The target is the ribonuclease P protein component from Cytophagales.

Target sequence: MEGTNHTYRKYSFPKRERLSSKKLIDALFTKGASFYFYPFSVRFLLADENTTCHQFMVSVSKRNFKRAVDRNRIKRLIRESYRLHKHLLDEHLPQGKFLLIAYIYTGKEIHPYDFIESKLVDSFRRLKSKMDQ

Starting antibody Fv, numbered sequentially along each chain: VH: DVQLQESGPSLVKPSQTLSLTCSVTGDSDSSDRRSWIRKFPGNRLEYMGYVGYRGRTRYNPSLKSRISITRDTSKNQYYLDLNSVTTEDTATYYCANNFLDYWGQGTLVTVSA VL: DIVLTQSPATLSVTPGNSVSLSCRASQSIDTVLHWYQQKSHESPRLLIKYAKFRNSGIPSRFRGRGRGTRFRLSINSVETEDFGMYFCQQDTRFQRTFGGGTKLEIK

Here is the predicted structure of the unmutated complex.
């Protein structure tokens, strides 16, 4: 019975939270910092003052996964994990500050959801530590 | 595999400075913050503070006037100095990584005249 | 500071039975609560991260849940190796704080 509108929106992943701007993606990969956390390579950048939410993208290499269905399955697993846990990032950033984030899948196989979920949540600890530097 | 090991005196007199060293081996992330935690008699755990890779520190407000945490990244060591100790500082002292998932074995420090 | 209150202080159990340990926070910490086990003469061992995710190598009989201010650690079919102290710890903001602990002992 704790599914209020606030709780529901906390776990949504609307289009405005999806990093798709070419300009912002270019900025992320040019100016952003990065770290490795198997099965991810993570890239991040503190967004402009004009940004009102975190923006997240997933990349899966066509070289590593030839079939689009496999790449899309991996992306769906990662996006679902992000959708459920992204609120954990808000506790460690200055109020009104948001991130541009890219998760690049580096695994050679499609891991189960529970594995991806655990690794993504653990990687948030690393991301927050890097932001506190 | 990160391994941490505390070293230092087991007995310190009141009003003196308690000084401990943590040696870190098997380091997988040199930028990781390094923590000190203590456990009092009666099983109360207290987070004392951390030092970051570039020397940035944050301390438990209750200890702020007495505590110093420093590190020497070239030796993979970091240090606790706690000034002006009293018998209430008697505790087992642990070093740990930032995520508190790797802890040293702990060293008991008794503060007694 | 965020105060974590653990209950009961001591829990006596016969091996094979199941138990549940409680941790309450003085204000919401969302899911940023971790559970530790500490046996006599050992350092703390991380069991559960972020209320529900078992750390590597932790048996599945350990299960965590909770959000906000109320958290539980369950141990199904307690084994003799499980006796010791259990602590909750929050990490939502500096200063990190620990609960007072629950001692799990043989009945």
């Amino acid at each position: 019975m704790e599914g209020t509108n606030h709780t529901y929106r906390k776990y949504s992943f609307p289009k405005r939270e999806r990093l798709s701007s070419k300009k912002l993606i270019d900025a992320l990969f040019t100016k952003g910092a990065s770290f490795y956390f198997y099965p991810f390579s993570v890239r991040f950048l503190l967004a402009d003052e004009n940004t009102t939410c975190h923006q997240f993208m997933v990349s899966v290499s066509k070289r590593n996964f030839k079939r689009a269905v496999d790449r899309n399955r991996i992306k769906r697993l990662i996006r679902e994990s992000y959708r459920l846990h992204k609120h954990l990032l808000d506790e460690h950033l200055p109020q009104g500050k948001f991130l541009l984030i890219a998760y690049i899948y580096t695994g050679k196989e499609i891991h189960p959801y529970d594995f991806i979920e655990s690794k993504l949540v653990d990687s948030f600890r690393r991301l927050k530590s890097k932001m506190d530097q | 595999d990160v391994q941490l090991q505390e070293s230092g005196p087991s007995l310190v007199k009141p009003s003196q400075t308690l000084s401990l060293t943590c040696s870190v081996t098997g380091d997988s992330d040199s930028s990781d913050r390094r923590s000190w935690i203590r456990k009092f008699p009666g099983n109360r755990l207290e987070y004392m503070g951390y030092v970051g890779y570039r020397g940035r520190t944050r301390y438990n407000p209750s200890l702020k006037s007495r505590i110093s945490i420093t590190r020497d990244t070239s030796k993979n060591q970091y240090y606790l100095d706690l000034n002006s100790v009293t018998t209430e500082d008697t505790a087992t002292y642990y070093c740990a990584n930032n995520f508190l998932d790797y802890w040293g074995q702990g060293t008991l420090v008794t503060v007694s005249a | 500071d965020i105060v974590l209150t653990q209950s009961p202080a001591t829990l006596s159990v016969t091996p094979g039975n199941s138990v549940s340990l409680s941790c309450r926070a003085s204000q919401s910490i969302d899911t940023v609560l971790h559970w530790y086990q500490q046996k006599s003469h050992e350092s703390p061992r991380l069991l559960i991260k972020y209320a529900k995710f078992r750390n590597s190598g932790i048996p599945s009989r350990f299960r965590g849940r909770g959000r906000g201010t109320r958290f539980r650690l369950s141990i199904n079919s307690v084994e003799t190796e499980d006796f010791g102290m259990y602590f909750c710890q929050q990490d939502t903001r500096f200063q990190r704080t620990f609960g007072g602990g629950t001692k799990l002992e043989i009945k």

Every structure and effect described here is a computed prediction, and none has been confirmed by experiment.

## Candidate 1: VH R56→I

The mutation VH R56→I in CDR-H2 makes predicted binding weaker. The arginine forms a salt bridge with D132 in the target's C-terminal tail, whereas the isoleucine variant has no reliably modelled pose. Isoleucine cannot pair with a carboxylate, which may explain the loss. The starting antibody remains the working design.

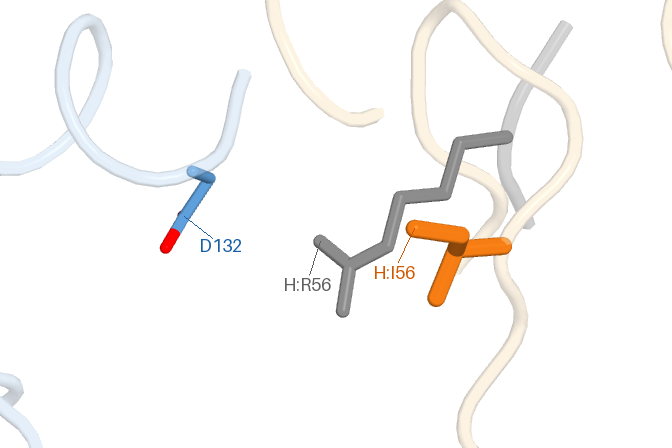
VH R56→I beside target D132, with the old side chain in gray, the new one in orange and the target in blue. The close-ups each come from a single predicted structure, whose polar contacts are dashed; the discussion ignores those that don't recur across predictions.

## Candidate 2: VH R33→H

With VH R33→H in CDR-H1, predicted binding is much stronger. The arginine lies against target D132 and forms a salt bridge with it. Histidine instead packs against target S129 and D132 and hydrogen-bonds to the backbone of both, while VH R56 also settles against D132. A compact polar ring appears to fit here better than a long, flexible cation. The mutation enters the working design.

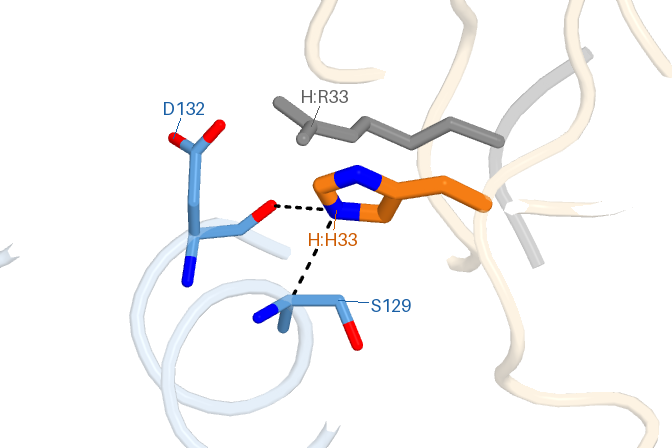
VH R33→H with target S129 and D132.

## Candidate 3: VL D91→Y

The modelled interface deteriorates when CDR-L3 carries VL D91→Y. Aspartate forms a salt bridge with target R125; tyrosine rests against target K128 and makes a backbone hydrogen bond to target H92. VH R56 also loses its packing with target D132. An acid probably suits this basic stretch of helix better than a bulky neutral ring, and the aspartate stays.

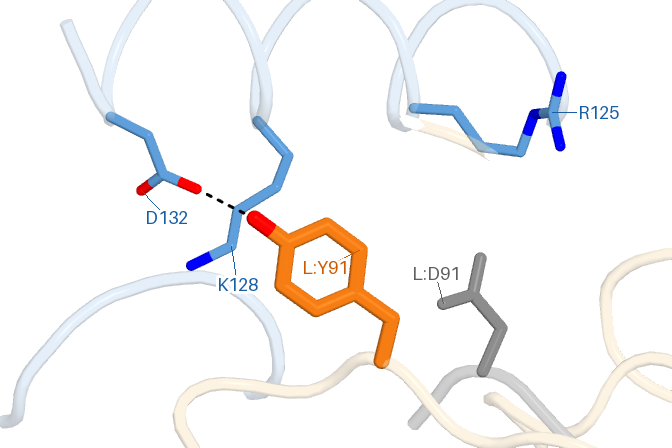
VL D91→Y with target R125, K128 and D132.

## Candidate 4: VH R56→E

VH R56→E has a strongly negative predicted effect. In the working design, the arginine packs against target D132 and Q133, pairs with the charge of D132 and shares a main-chain hydrogen bond with Q133. Glutamate yields no dependable pose, so its contacts cannot be read. Repulsion from D132 is plausible, and together with the isoleucine result this suggests a preference for positive charge. Arginine is retained.

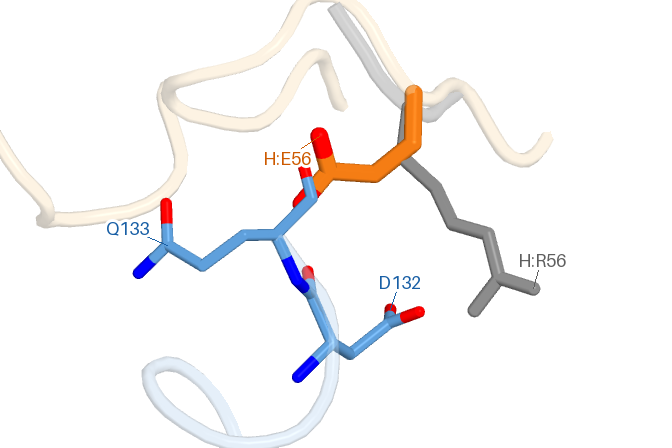
VH R56→E laid onto the working design's pose, with target D132 and Q133.

## Candidate 5: VL V32→I

The modelled interface improves with VL V32→I in CDR-L1. Valine only grazes target L88 and E91, but isoleucine packs against both and reaches target H92 in the same helix. A salt bridge also appears between VL R93 and target E91. The extra methylene seems to fill a small gap while keeping the position hydrophobic. Isoleucine is carried forward.

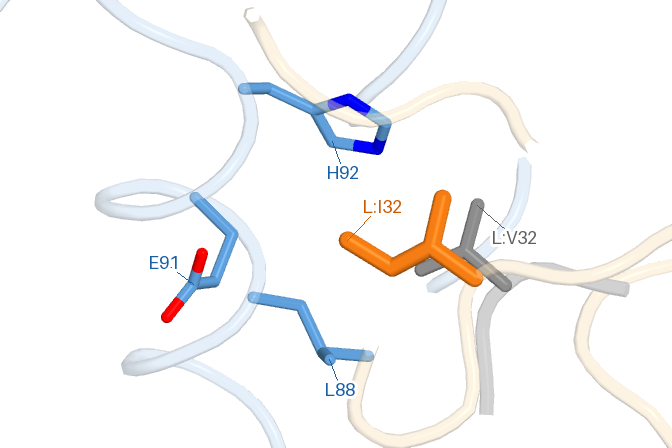
VL V32→I with target L88, E91 and H92.

## Candidate 6: VH F99→D

VH F99→D in CDR-H3 leaves predicted binding about the same. Phenylalanine packs against target F37, R125 and R126. Aspartate keeps the packing and backbone hydrogen bond with R125 and adds a salt bridge to R126, but it loses F37 and sits near the like charge of target D122. The bridge from VL R93 to target E91 also disappears. Gains and losses may cancel, and the working design keeps phenylalanine.

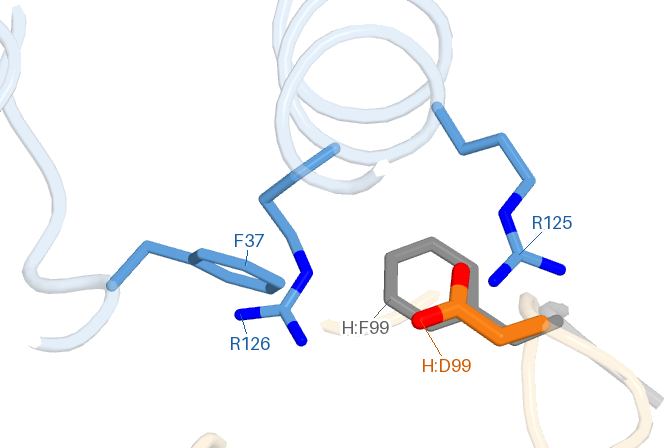
VH F99→D with target F37, R125 and R126.

## Candidate 7: VL A51→V

For VL A51→V in CDR-L2, the predicted effect is positive. Neither residue makes a persistent contact with the target, although VL R93 now packs against target H92 and L93. The larger side chain might adjust the neighboring loops, but the contacts do not establish a cause. Valine joins the working design.

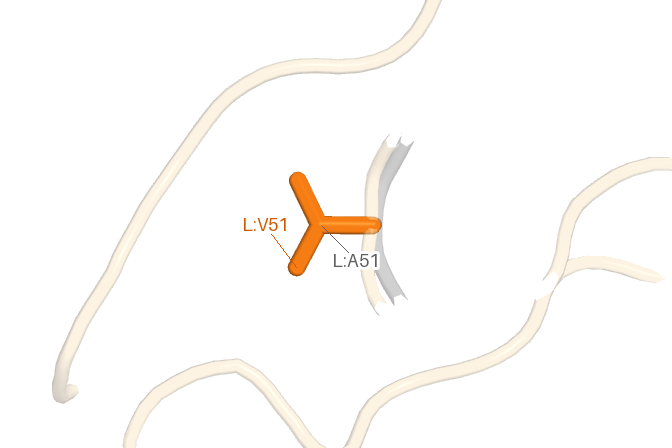
VL A51→V, with no target residue close enough to be drawn.

## Candidate 8: VL D30→S

Predicted binding is weaker after VL D30→S in CDR-L1. Aspartate forms a salt bridge with target K10, hydrogen-bonds to target H87 and packs against target L88. Serine preserves only the hydrogen bond. Farther away, VH D29 loses its salt bridge to target R126, and VH H33 and R54 lose contacts with the target's tail. The cost may therefore be spread across the interface. The mutation is discarded.

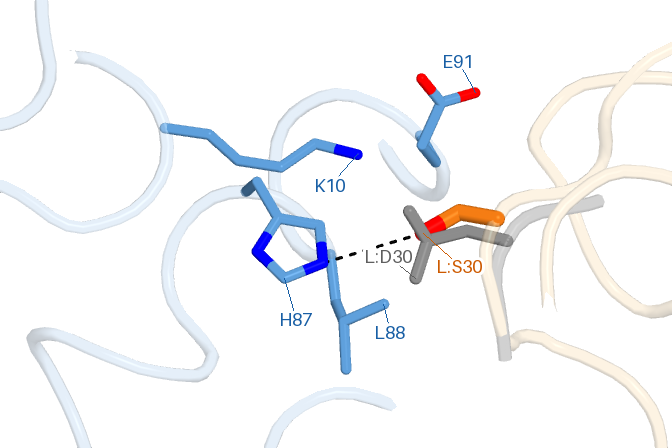
VL D30→S with target K10, H87, L88 and E91.

## Candidate 9: VL T92→V

VL T92→V in CDR-L3 makes predicted binding stronger. Threonine has a backbone hydrogen bond to target K128, while the similarly shaped but nonpolar valine merely brushes target E91 and K128.

The benefit probably arises around it. VL R93 exchanges its packing on target H92 and L93 for hydrogen bonds with L93 and K128, VH R58 gains a salt bridge to target D132, and VL R96 no longer lies near the like charge of K128. The working design takes up the valine.

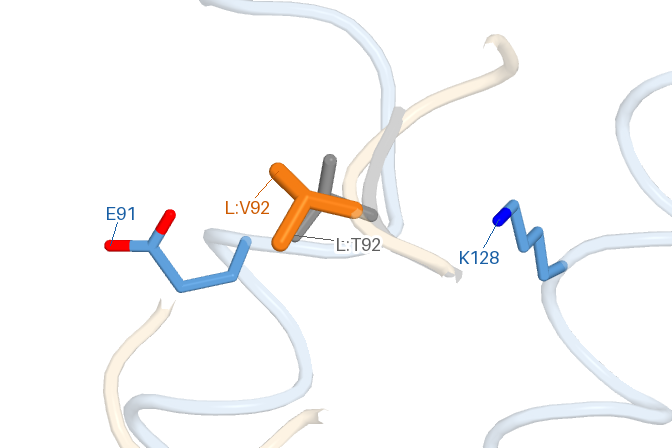
VL T92→V with target E91 and K128.

## Candidate 10: VL F53→L

With VL F53→L in CDR-L2, the modelled interface deteriorates. Phenylalanine covers E117, S118 and V121 on a target helix, whereas leucine makes only glancing contact with the last two. Neighboring VL K52 loses its salt bridge to E117, and hydrogen bonds from VH S31 and VL R93 disappear, although VH D32 gains contacts with target R126 and S129. This surface seems to need the breadth of the ring, so phenylalanine stays.

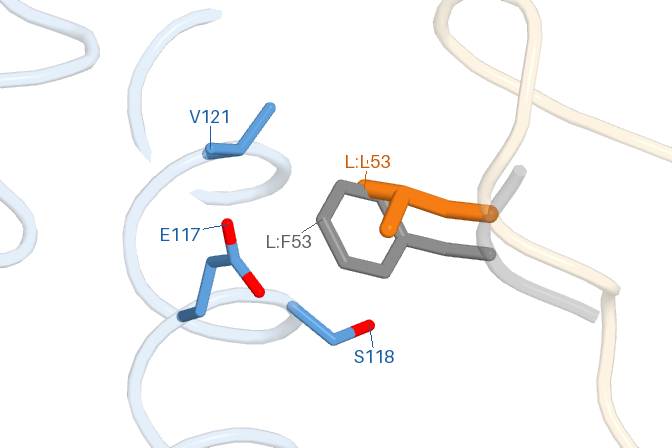
VL F53→L with target E117, S118 and V121.

## Candidate 11: VH D29→E

The predicted effect of VH D29→E in CDR-H1 is neutral. Both acids form a salt bridge with target R126, and the longer glutamate also packs against it. VH D32 gains contacts with target R126 and S129, and VH F99 with target D122, without a net benefit. Either length of acid appears adequate, and the working design is unchanged.

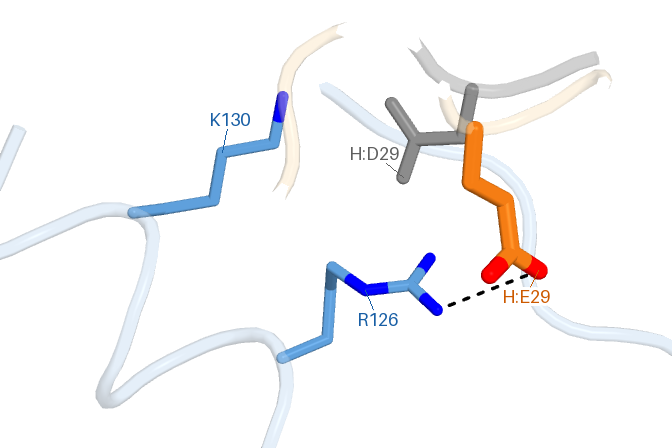
VH D29→E with target R126 and K130.

## Candidate 12: VL D30→T

Predicted binding holds about level with VL D30→T. Threonine gives up the aspartate's contacts, including the salt bridge to target K10, and instead packs against target H87 and E91. VL R93 also loses its hydrogen bond to target L93. The K10 bridge thus seems dispensable: threonine's methyl group may provide compensating packing that serine cannot, though the two are tested in slightly different designs. Aspartate remains.

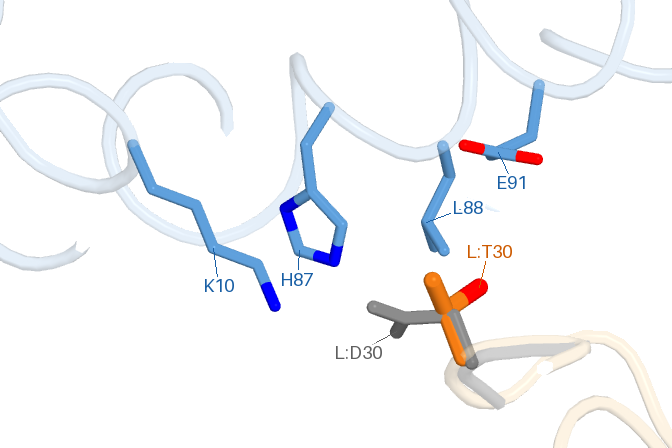
VL D30→T with target K10, H87, L88 and E91.

## Candidate 13: VL R93→Q

The mutation VL R93→Q in CDR-L3 has a negative predicted effect. Arginine hydrogen-bonds to the backbone of target D90 and L93, with further bonds from its own backbone to target E91 and K128. Glutamine keeps only the K128 bond, and VH H33 and R54 lose contacts near the target's C-terminus. Arginine's reach and multiple donors probably suit the carbonyls exposed where this target helix ends. The mutation is not kept.

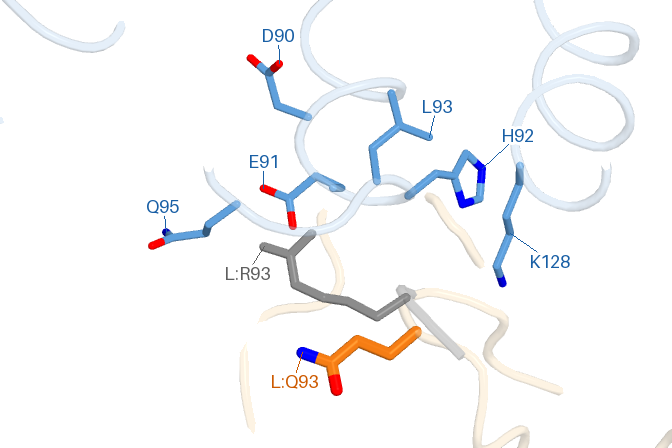
VL R93→Q with target D90, E91, H92, L93, Q95 and K128.

## Candidate 14: VH F99→Y

VH F99→Y leaves the modelled interface no better and no worse overall. Tyrosine preserves the contacts with target R125 and R126 but loses target F37, and its hydroxyl finds no partner. VH D29 loses its salt bridge, VH R54 and G55 lose main-chain bonds to target Q133, and VL R96 approaches target K128 again. The contacts do not explain why these changes cost so little. Phenylalanine is retained.

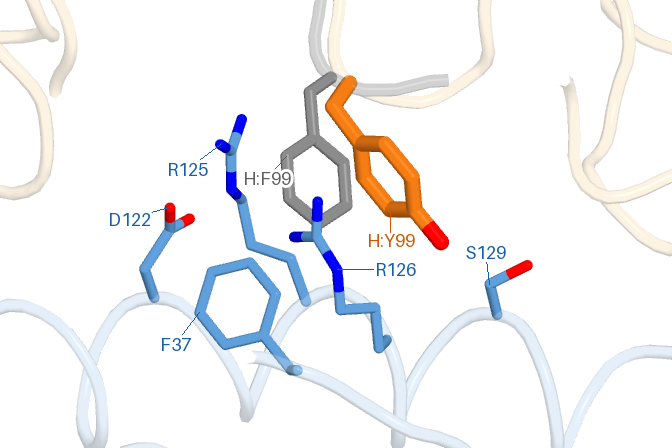
VH F99→Y with target F37, D122, R125, R126 and S129.

## What the target wants from a binder

The best design is candidate 9, which combines VH R33→H with VL V32→I, A51→V and T92→V. Its modelled pose is confident, and its predicted binding is much stronger than that of the starting antibody.

Final sequence: VH: DVQLQESGPSLVKPSQTLSLTCSVTGDSDSSDHRSWIRKFPGNRLEYMGYVGYRGRTRYNPSLKSRISITRDTSKNQYYLDLNSVTTEDTATYYCANNFLDYWGQGTLVTVSA VL: DIVLTQSPATLSVTPGNSVSLSCRASQSIDTILHWYQQKSHESPRLLIKYVKFRNSGIPSRFRGRGRGTRFRLSINSVETEDFGMYFCQQDVRFQRTFGGGTKLEIK

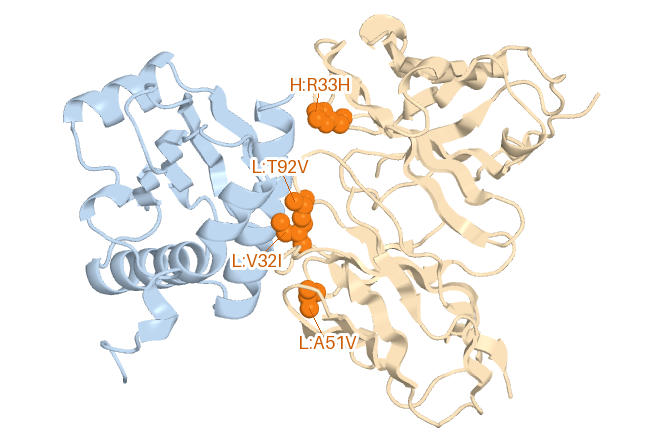
The final complex, with the target in pale blue, the binder in pale orange and the side chains that differ from the start as orange spheres.

At the target's C-terminus, the predictions favor a compact hydrogen-bonding histidine at VH 33 and arginine at VH 56, with VH R58 supplying another salt bridge to target D132. Along the target's helices, they favor isoleucine at VL 32 against L88, E91 and H92, an aromatic ring at VL 53 against E117, S118 and V121, and aspartate at VL 91 near R125 and K128. Arginine is preferred at VL 93 for bonding to the target backbone, and valines at VL 51 and 92 appear to help indirectly.

Other positions allow some choice: either acid at VH 29, aspartate or threonine at VL 30, and phenylalanine, tyrosine or aspartate at VH 99. The predictions argue against a hydrophobic or acidic replacement at VH 56, tyrosine at VL 91, and the smaller side chains that give up contacts: serine at VL 30, leucine at VL 53 and glutamine at VL 93.